# Antibody mutations against TusB/DsrH

The target is the sulfur relay protein TusB/DsrH from Acinetobacter.

Target sequence: MENQIYLIQSDYLKTQIHLSSLSQIADKTDPIILMGEAALHYNSSSLHIFENVYVLQADKLLVNMEMLPSNLKFIDYQQFAKIILQSKHCIRLN

Starting antibody Fv, each chain numbered sequentially: VH: QVQLVQSGGGVVQPGRSLKLSCLASGYDIDFHAFNWVKQRPGRGLEWIGRIWYDSDQKHYNQDFKDRFTISRDKSKNTLYLQMNSLRPEDTAVYYCARQASLGLADWGQGTLVTVSS VL: DIQMTQSPSTLSASVGDRVTITCKASENIKKGLSWYQQKPGKAPKLLIYGASKLQTGVPSRFSGSGSGTDFTLTISSLQPDDFATYYCGQGYSSLLTFGQGTKVEVK

Backbone model:
Amino acid sequence: MENQIYLIQSDYLKTQIHLSSLSQIADKTDPIILMGEAALHYNSSSLHIFENVYVLQADKLLVNMEMLPSNLKFIDYQQFAKIILQSKHCIRLN
Amino acid sequence: QVQLVQSGGGVVQPGRSLKLSCLASGYDIDFHAFNWVKQRPGRGLEWIGRIWYDSDQKHYNQDFKDRFTISRDKSKNTLYLQMNSLRPEDTAVYYCARQASLGLADWGQGTLVTVSS
Amino acid sequence: DIQMTQSPSTLSASVGDRVTITCKASENIKKGLSWYQQKPGKAPKLLIYGASKLQTGVPSRFSGSGSGTDFTLTISSLQPDDFATYYCGQGYSSLLTFGQGTKVEVK
């Protein structure tokens, strides 16, 4: 598997811009990881095309558990490390 | 792409249990979620539940939650649907399918379960 | 639960026809809509995801449009292989739901 991983660590407003750009450049199979304030965009329509959208367990309180999109999953740091180690390249957007 | 090969169906009496299998093969199955879908003869599609393969997290349709259990065995690359206290209305084809974005991309061939006395 | 309503239930068409099927969601699902094709005795096949994105290997005569609550599947020129039942489904919420289906049959 040769996925490109995108780590989104930007503030709320900048994340909107990053997600719009991402929908143009990323493959639907590429993992998208929302970290910190970026997790507030968990239900953005820009994410609807991606197969795997991740939020860290530490950021779970930023997400409405009743309105989770079906492609979103929570990961702990061990799972995060596993995803990163499988990737050919990781791009950080902050 | 992921290939899904199903097995474990058959004819059973009401009140009995049955465990359906879905063998997954392909690259990156650890990063995928898998769903079970019911289709009664001549009827539409009804979602049963979803499991994330690596984390073992699960979500269920409330109509099935008390009698059906989704699980997986990573050593066998297999997903399971445990069906308990079967009723005649459980007679259907059962599909496993891989979650792709907000939809279901790779489907198993389906397993027929017939519940009759 | 988010209810999905398709219309029509049955549609008679000839090869070459432009076919349009609609799907309405009971609440705003943004672009969280997929379309499936199912032939008798076969598993469903994903055609469209994200309301308008064509799944790999699906002919370009299929297209999807819409956002929010109203969605449309269009087959620009119906082929013999396209006689089947079509379903919409939403994954915007964690609880997936499907429309009741639209059977496209030979006129």

All structures and outcomes here are computed rather than measured, with the effect of each sequence change inferred from a predicted interface.

## The heavy-chain and light-chain loops

Does heavy-chain H32K/S55D leave the antibody binding better or worse than the starting design?

Prediction: Far better, and this candidate becomes the incumbent. In CDR-H2, Ser55 only grazes target Gln79, whereas Asp55 hydrogen-bonds to it and forms a salt bridge with target Lys73. Lys32 makes no lasting contact, so the well-placed carboxylate is the likelier cause, though neither mutation is tested alone.

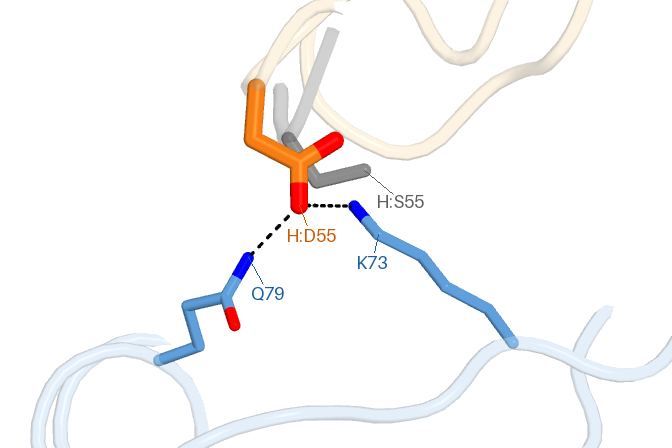
Heavy-chain S55D beside target Lys73 and Gln79, with the old side chain gray, the new one orange and target residues blue. Here and below, any dashes link polar atoms that lie close in one sampled model; the text counts only contacts that most of the models share.

Might light-chain K30Y/S94L be expected to bind more poorly?

Prediction: Yes, poorer binding is expected. Lys30 in CDR-L1 hydrogen-bonds to target Asn43 and touches Ser45 and His48; tyrosine keeps only Ser45. Leu94 retains serine's backbone hydrogen bond to target Leu68 and adds nonpolar contact there, which may not offset the losses in this setting.

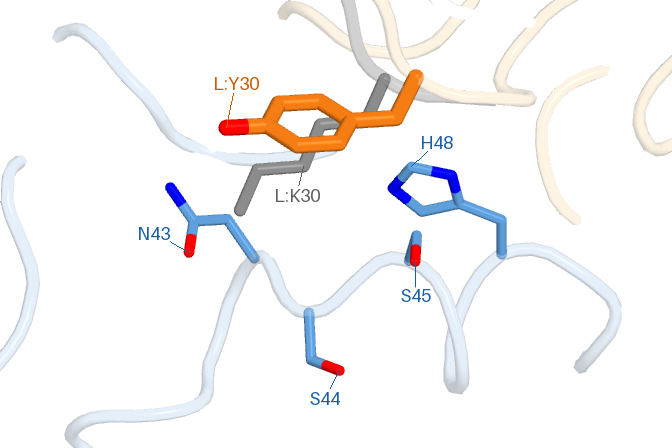
Light-chain K30Y with target Asn43, Ser45 and His48.

Could you say whether heavy-chain R50E with light-chain Y92K is favourable for binding?

Prediction: No, strongly unfavourable. In the incumbent, Arg50 rests against target Ser70, while Tyr92 hydrogen-bonds to target Asn43 and lies against His48 and Met67. The candidate reverses a charge and removes an aromatic ring. It yields no reliable binding arrangement, so its new contacts are unknown.

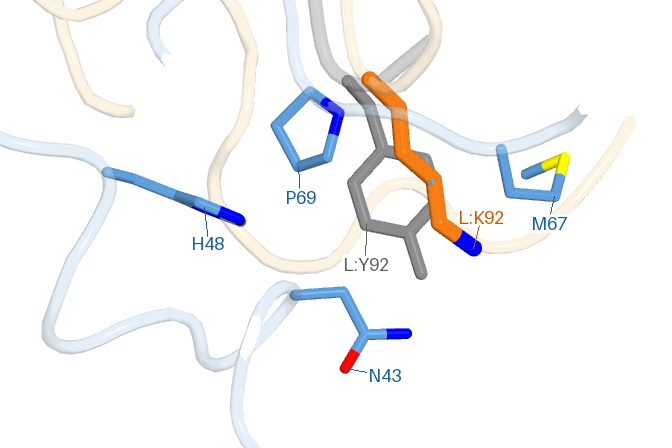
Light-chain Y92K, overlaid on the incumbent's pose, near target Asn43, His48 and Met67.

Is heavy-chain L102V with light-chain G91A worse at binding than the incumbent?

Prediction: Yes, worse. From CDR-H3, Leu102 reaches target His48, Pro69, Ser70 and Asn71, but the shorter valine reaches only His48. Ala91 preserves glycine's backbone hydrogen bonds with target Ser70, which points to the lost reach as the more probable cost.

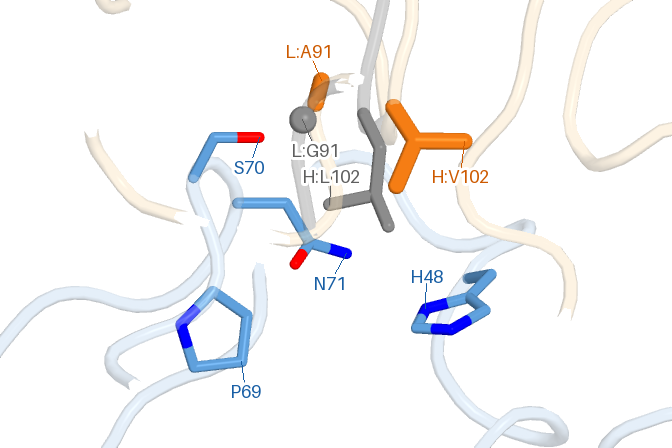
Heavy-chain L102V and light-chain G91A with target His48, Pro69, Ser70 and Asn71.

What verdict would you give heavy-chain Q57E with light-chain S93I?

Prediction: Favourable; binding goes up, and the pair is carried forward. Gln57 touches target Lys73 and hydrogen-bonds to the Phe74 backbone; glutamate trades these for a salt bridge with Lys73. In CDR-L3, isoleucine replaces a scarcely engaged serine and settles against target Met67. Either the charge pairing or the hydrophobic contact could account for the gain.

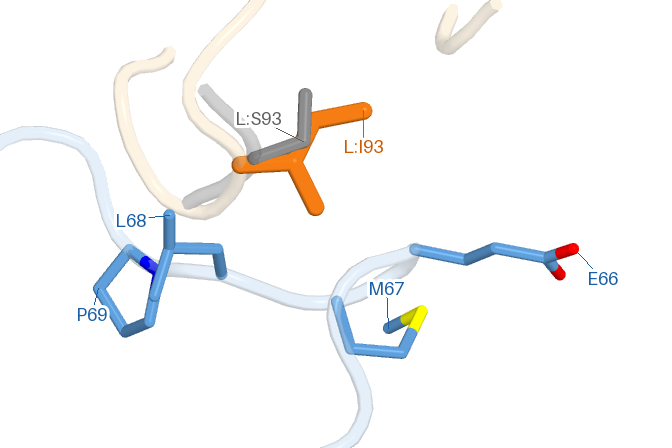
Light-chain S93I beside target Glu66, Met67 and Leu68.

Is heavy-chain F31I with light-chain K30Y better, worse or the same for binding?

Prediction: Much worse. Phe31 in CDR-H1 lies against target Lys82, Ile83 and Gln86. Isoleucine gives up that helical surface, leaving a backbone hydrogen bond to target Asn52, and Tyr30 again lacks lysine's bond to target Asn43. A flat ring may cover the helix better than a branched side chain can.

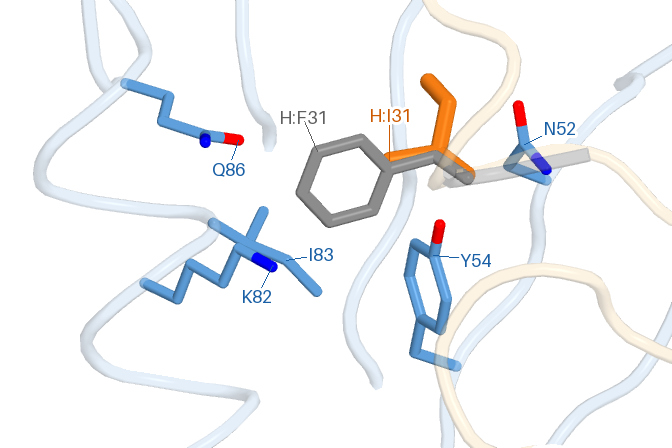
Heavy-chain F31I with target Asn52, Lys82, Ile83 and Gln86.

## CDR-H3, CDR-L3 and the loop around target Ser70

Does heavy-chain S101T/L102F with light-chain Y49V improve or weaken binding?

Prediction: It weakens binding greatly. Ser101 normally hydrogen-bonds to the backbone of target Ile49, Leu102 touches target His48, Ser70 and Asn71, and framework Tyr49 meets target Lys28 and Ile49. Crowding in CDR-H3 or a gap left by the tyrosine is conceivable, but no dependable complex emerges to distinguish them.

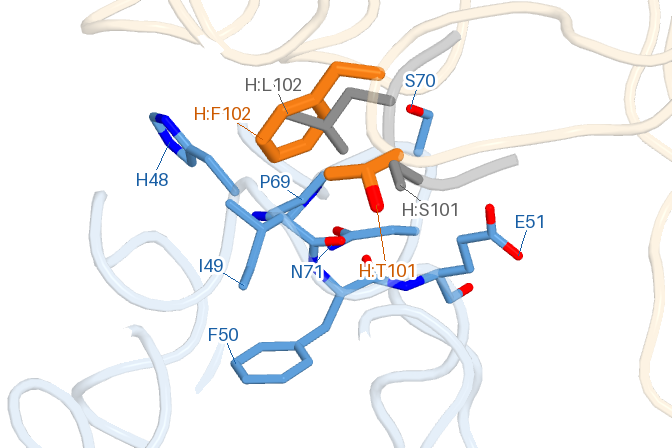
Heavy-chain S101T/L102F near target His48, Ile49, Ser70 and Asn71.

Would you expect poorer binding from light-chain S94L/L95P/L96T?

Prediction: No; it should bind better, and it becomes the incumbent. Leu94 keeps the backbone bond to target Leu68 and adds side-chain contact with Leu68 and Ser70. Position 95 stays off the target and position 96 only brushes it. Since S94L also appeared in a losing candidate, context seems to matter; proline may help shape CDR-L3.

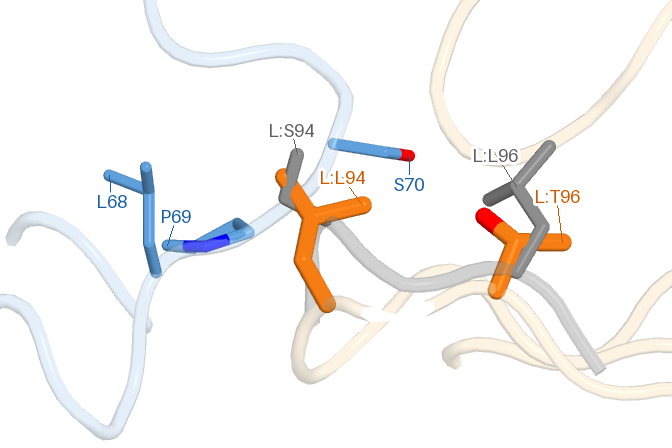
Light-chain S94L/L96T with target Leu68, Pro69 and Ser70.

Is heavy-chain W52D/A100Y/L102N a favourable change?

Prediction: No, highly unfavourable. The incumbent sets Trp52 against target Asn71 and Lys73, Ala100 against target Glu51, and Leu102 against target His48, Ser70 and Asn71. The candidate cannot be placed with confidence. Swapping large nonpolar side chains for small polar ones plausibly hurts, as might the added bulk at position 100.

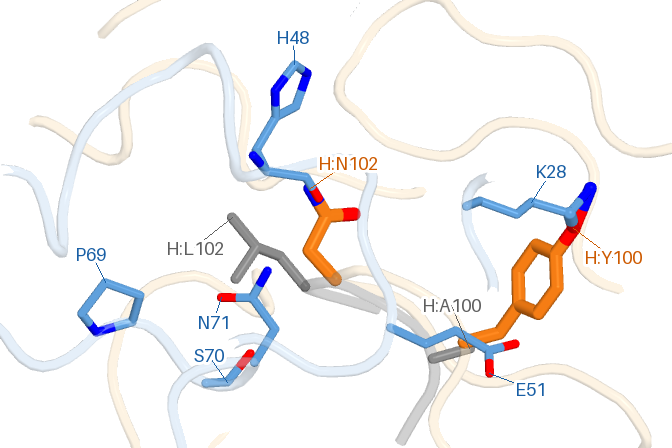
Heavy-chain A100Y/L102N near target His48, Glu51, Ser70 and Asn71.

## Around target His48

Does heavy-chain G103E with light-chain K30Y/Y92H bind worse than the incumbent?

Prediction: No, it binds better, and all three mutations are kept. Tyr92 rests against target Asn43 and His48; histidine leaves Asn43 but adds a hydrogen bond to His48. Heavy-chain Arg50 and Gln99 also gain bonds to the target Ser70 backbone. Position 103 has no steady contact before or after, and Tyr30 again retains only target Ser45. The new hydrogen bonds may outweigh that loss, so K30Y could simply be tolerated.

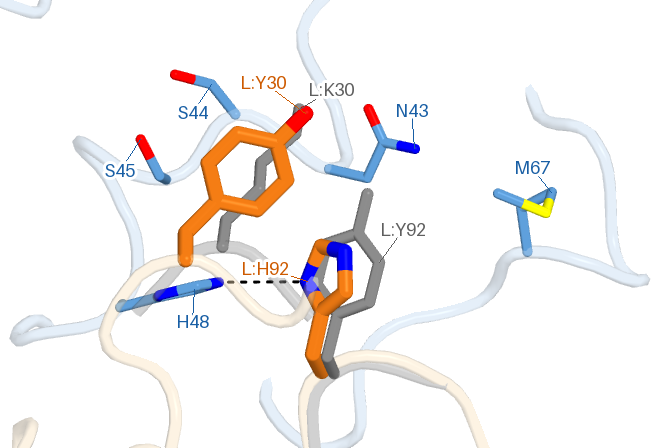
Light-chain K30Y/Y92H with target Asn43, Ser45 and His48.

How would you judge light-chain Y30N/K31I/G32R?

Prediction: Very unfavourable; binding drops sharply. Asn30 nearly loses tyrosine's contact with target Ser45. Where lysine and glycine only skimmed target His48, Ile31 now rests on it and Arg32 bonds to the target Asn43 backbone. These local gains do not explain the drop, but heavy-chain Phe31 loses target Lys73 and Gln79, suggesting a wider shift.

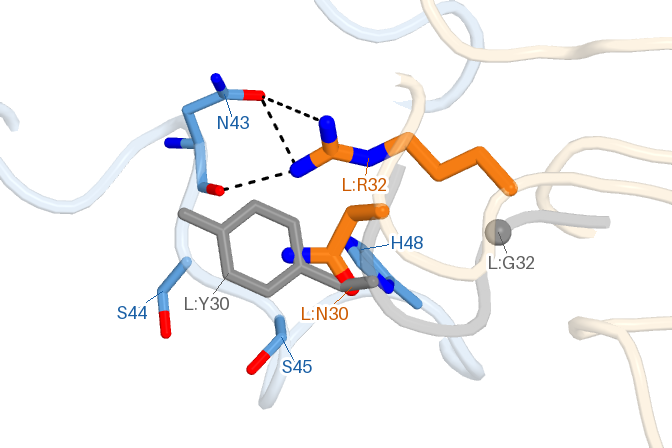
Light-chain Y30N/G32R with target Asn43, Ser45 and His48.

Is heavy-chain R50S with light-chain I29Y better, worse or the same?

Prediction: Far worse, with no trustworthy arrangement of the complex. Arg50 had hydrogen-bonded to the target Ser70 backbone, while Ile29 hardly met target His48. Serine is probably too short to replace arginine, although a bulky Tyr29 could also disturb CDR-L1.

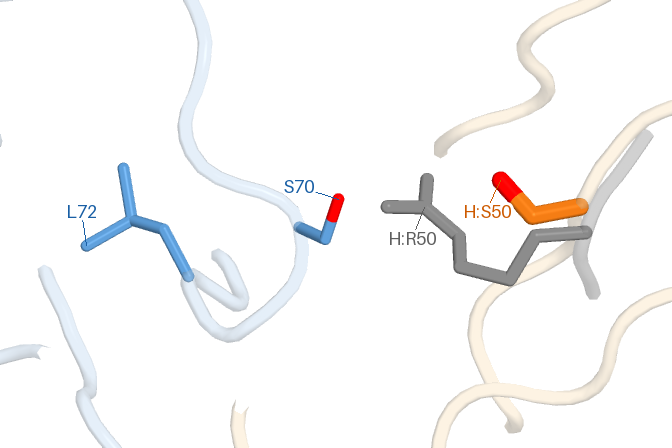
Heavy-chain R50S near target Ser70 and Leu72.

Does heavy-chain A100P with light-chain Y30N leave binding better or worse?

Prediction: Worse. Proline keeps alanine's contact with target Glu51, and Asn30 touches target His48 as well as Ser45, so the mutated positions show no obvious loss. Elsewhere, heavy-chain Ser101 leaves target Ile49 and light-chain Gly91 loses a bond to target Ser70, perhaps because proline constrains CDR-H3.

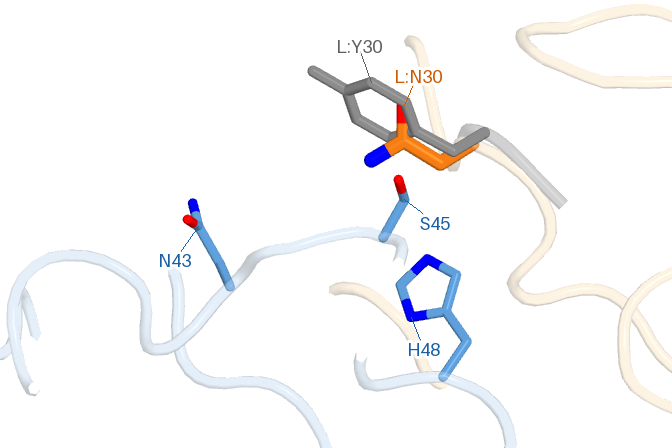
Light-chain Y30N with target Asn43, Ser45 and His48.

## Around target Lys73 and Gln79

Might heavy-chain F31W/D54L bind more poorly?

Prediction: Yes, weaker binding is expected. Phe31 now spans target Tyr54, Lys73, Gln79, Lys82 and Ile83. Tryptophan keeps Lys82 and Ile83 and bonds to Gln86, but leaves the rest. Leu54 cannot reproduce aspartate's salt bridge with target Lys73 or its hydrogen bond to Gln79. Either loss could matter.

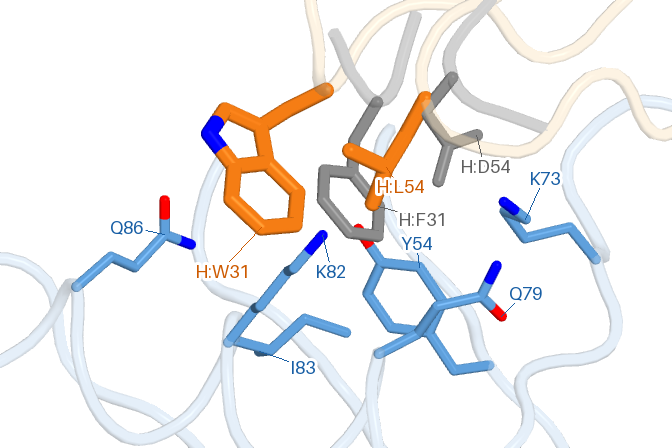
Heavy-chain F31W/D54L with target Tyr54, Lys73, Gln79, Lys82, Ile83 and Gln86.

Would heavy-chain F31V/D55Y with light-chain H92Y be favourable?

Prediction: No, unfavourable. Val31 exchanges the ring's broad contact for a backbone bond to target Asn52. Tyr55 lies against target Tyr54, Lys73 and Gln79 and bonds to Tyr54, but both it and Asp54 now lack salt bridges to Lys73. Tyr92 gains contacts with target Pro69 and Ser70 while dropping the hydrogen bond to His48. The added aromatic contacts apparently do not compensate.

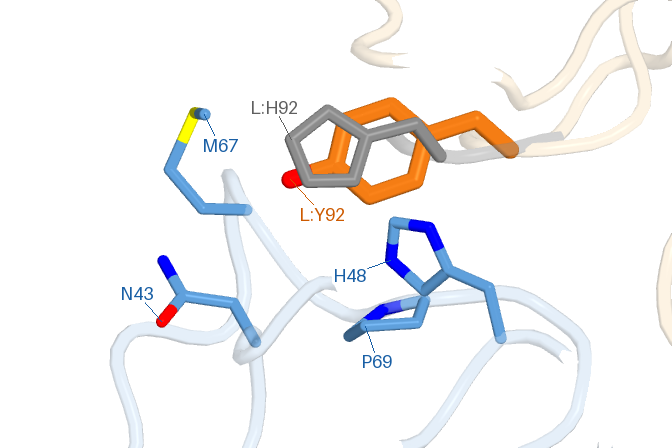
Light-chain H92Y with target Asn43, His48, Met67 and Pro69.

Is heavy-chain D54T with light-chain L94I worse at binding than the incumbent?

Prediction: Yes, worse. Ile94 reproduces leucine's contacts with target Leu68 and Ser70. Thr54 gives up aspartate's links to target Lys73 and Gln79 and merely brushes Lys82, making the missing carboxylate the likelier cause.

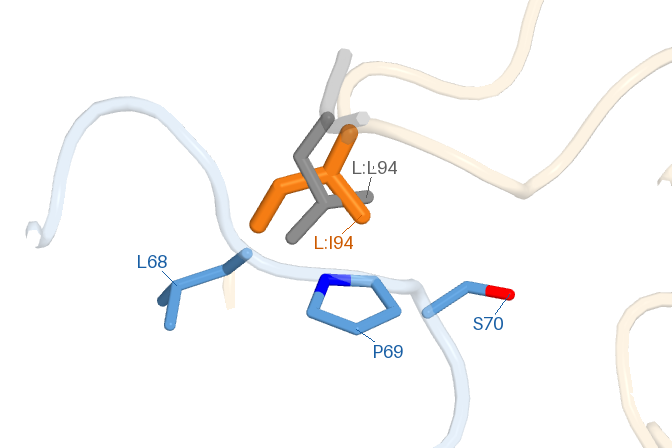
Light-chain L94I with target Leu68, Pro69 and Ser70.

## The whole interface

The best design carries heavy-chain H32K/S55D/Q57E/G103E and light-chain K30Y/Y92H/S93I/S94L/L95P/L96T. It is predicted to bind far better than the start, with a confidently modelled interface.

Final sequence: VH: QVQLVQSGGGVVQPGRSLKLSCLASGYDIDFKAFNWVKQRPGRGLEWIGRIWYDDDEKHYNQDFKDRFTISRDKSKNTLYLQMNSLRPEDTAVYYCARQASLELADWGQGTLVTVSS VL: DIQMTQSPSTLSASVGDRVTITCKASENIYKGLSWYQQKPGKAPKLLIYGASKLQTGVPSRFSGSGSGTDFTLTISSLQPDDFATYYCGQGHILPTTFGQGTKVEVK

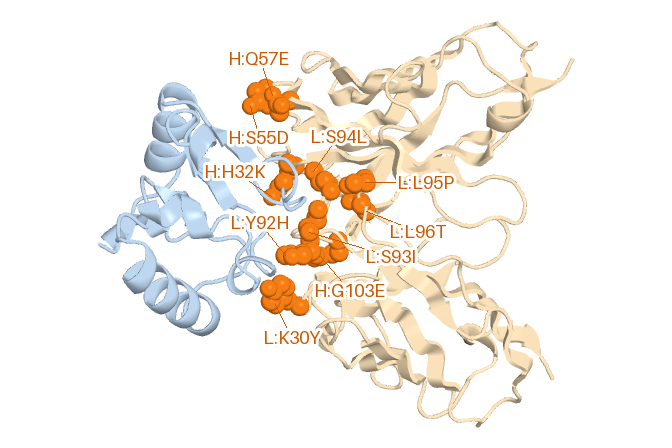
The final complex, with the target pale blue, the antibody pale orange and side chains that differ from the start as orange spheres.

Because mutations always came in groups, single-position preferences are inferences. The predictions favour acidic side chains facing the target's lysines: heavy-chain Asp54 and Asp55 at Lys73 and Gln79, and heavy-chain Asp30 at Lys82. Beside them, heavy-chain Phe31 covers the surface from target Tyr54 to Ile83.

Along the target loop from Met67 to Asn71, they favour nonpolar side chains combined with hydrogen bonds. Light-chain Ile93 and Leu94 and heavy-chain Trp52 and Leu102 supply the nonpolar surface, while heavy-chain Arg50 and Gln99 and the light-chain Gly91 backbone bond to target Ser70. Target His48 appears to suit a ring that can hydrogen-bond, such as light-chain His92.

The predictions argue against removing the charge at heavy-chain 54 or 55, and against replacing heavy-chain Phe31, Arg50 or Leu102. Every candidate that altered heavy-chain 100 to 102 lost ground, so that stretch of CDR-H3 looks best kept as alanine, serine and leucine.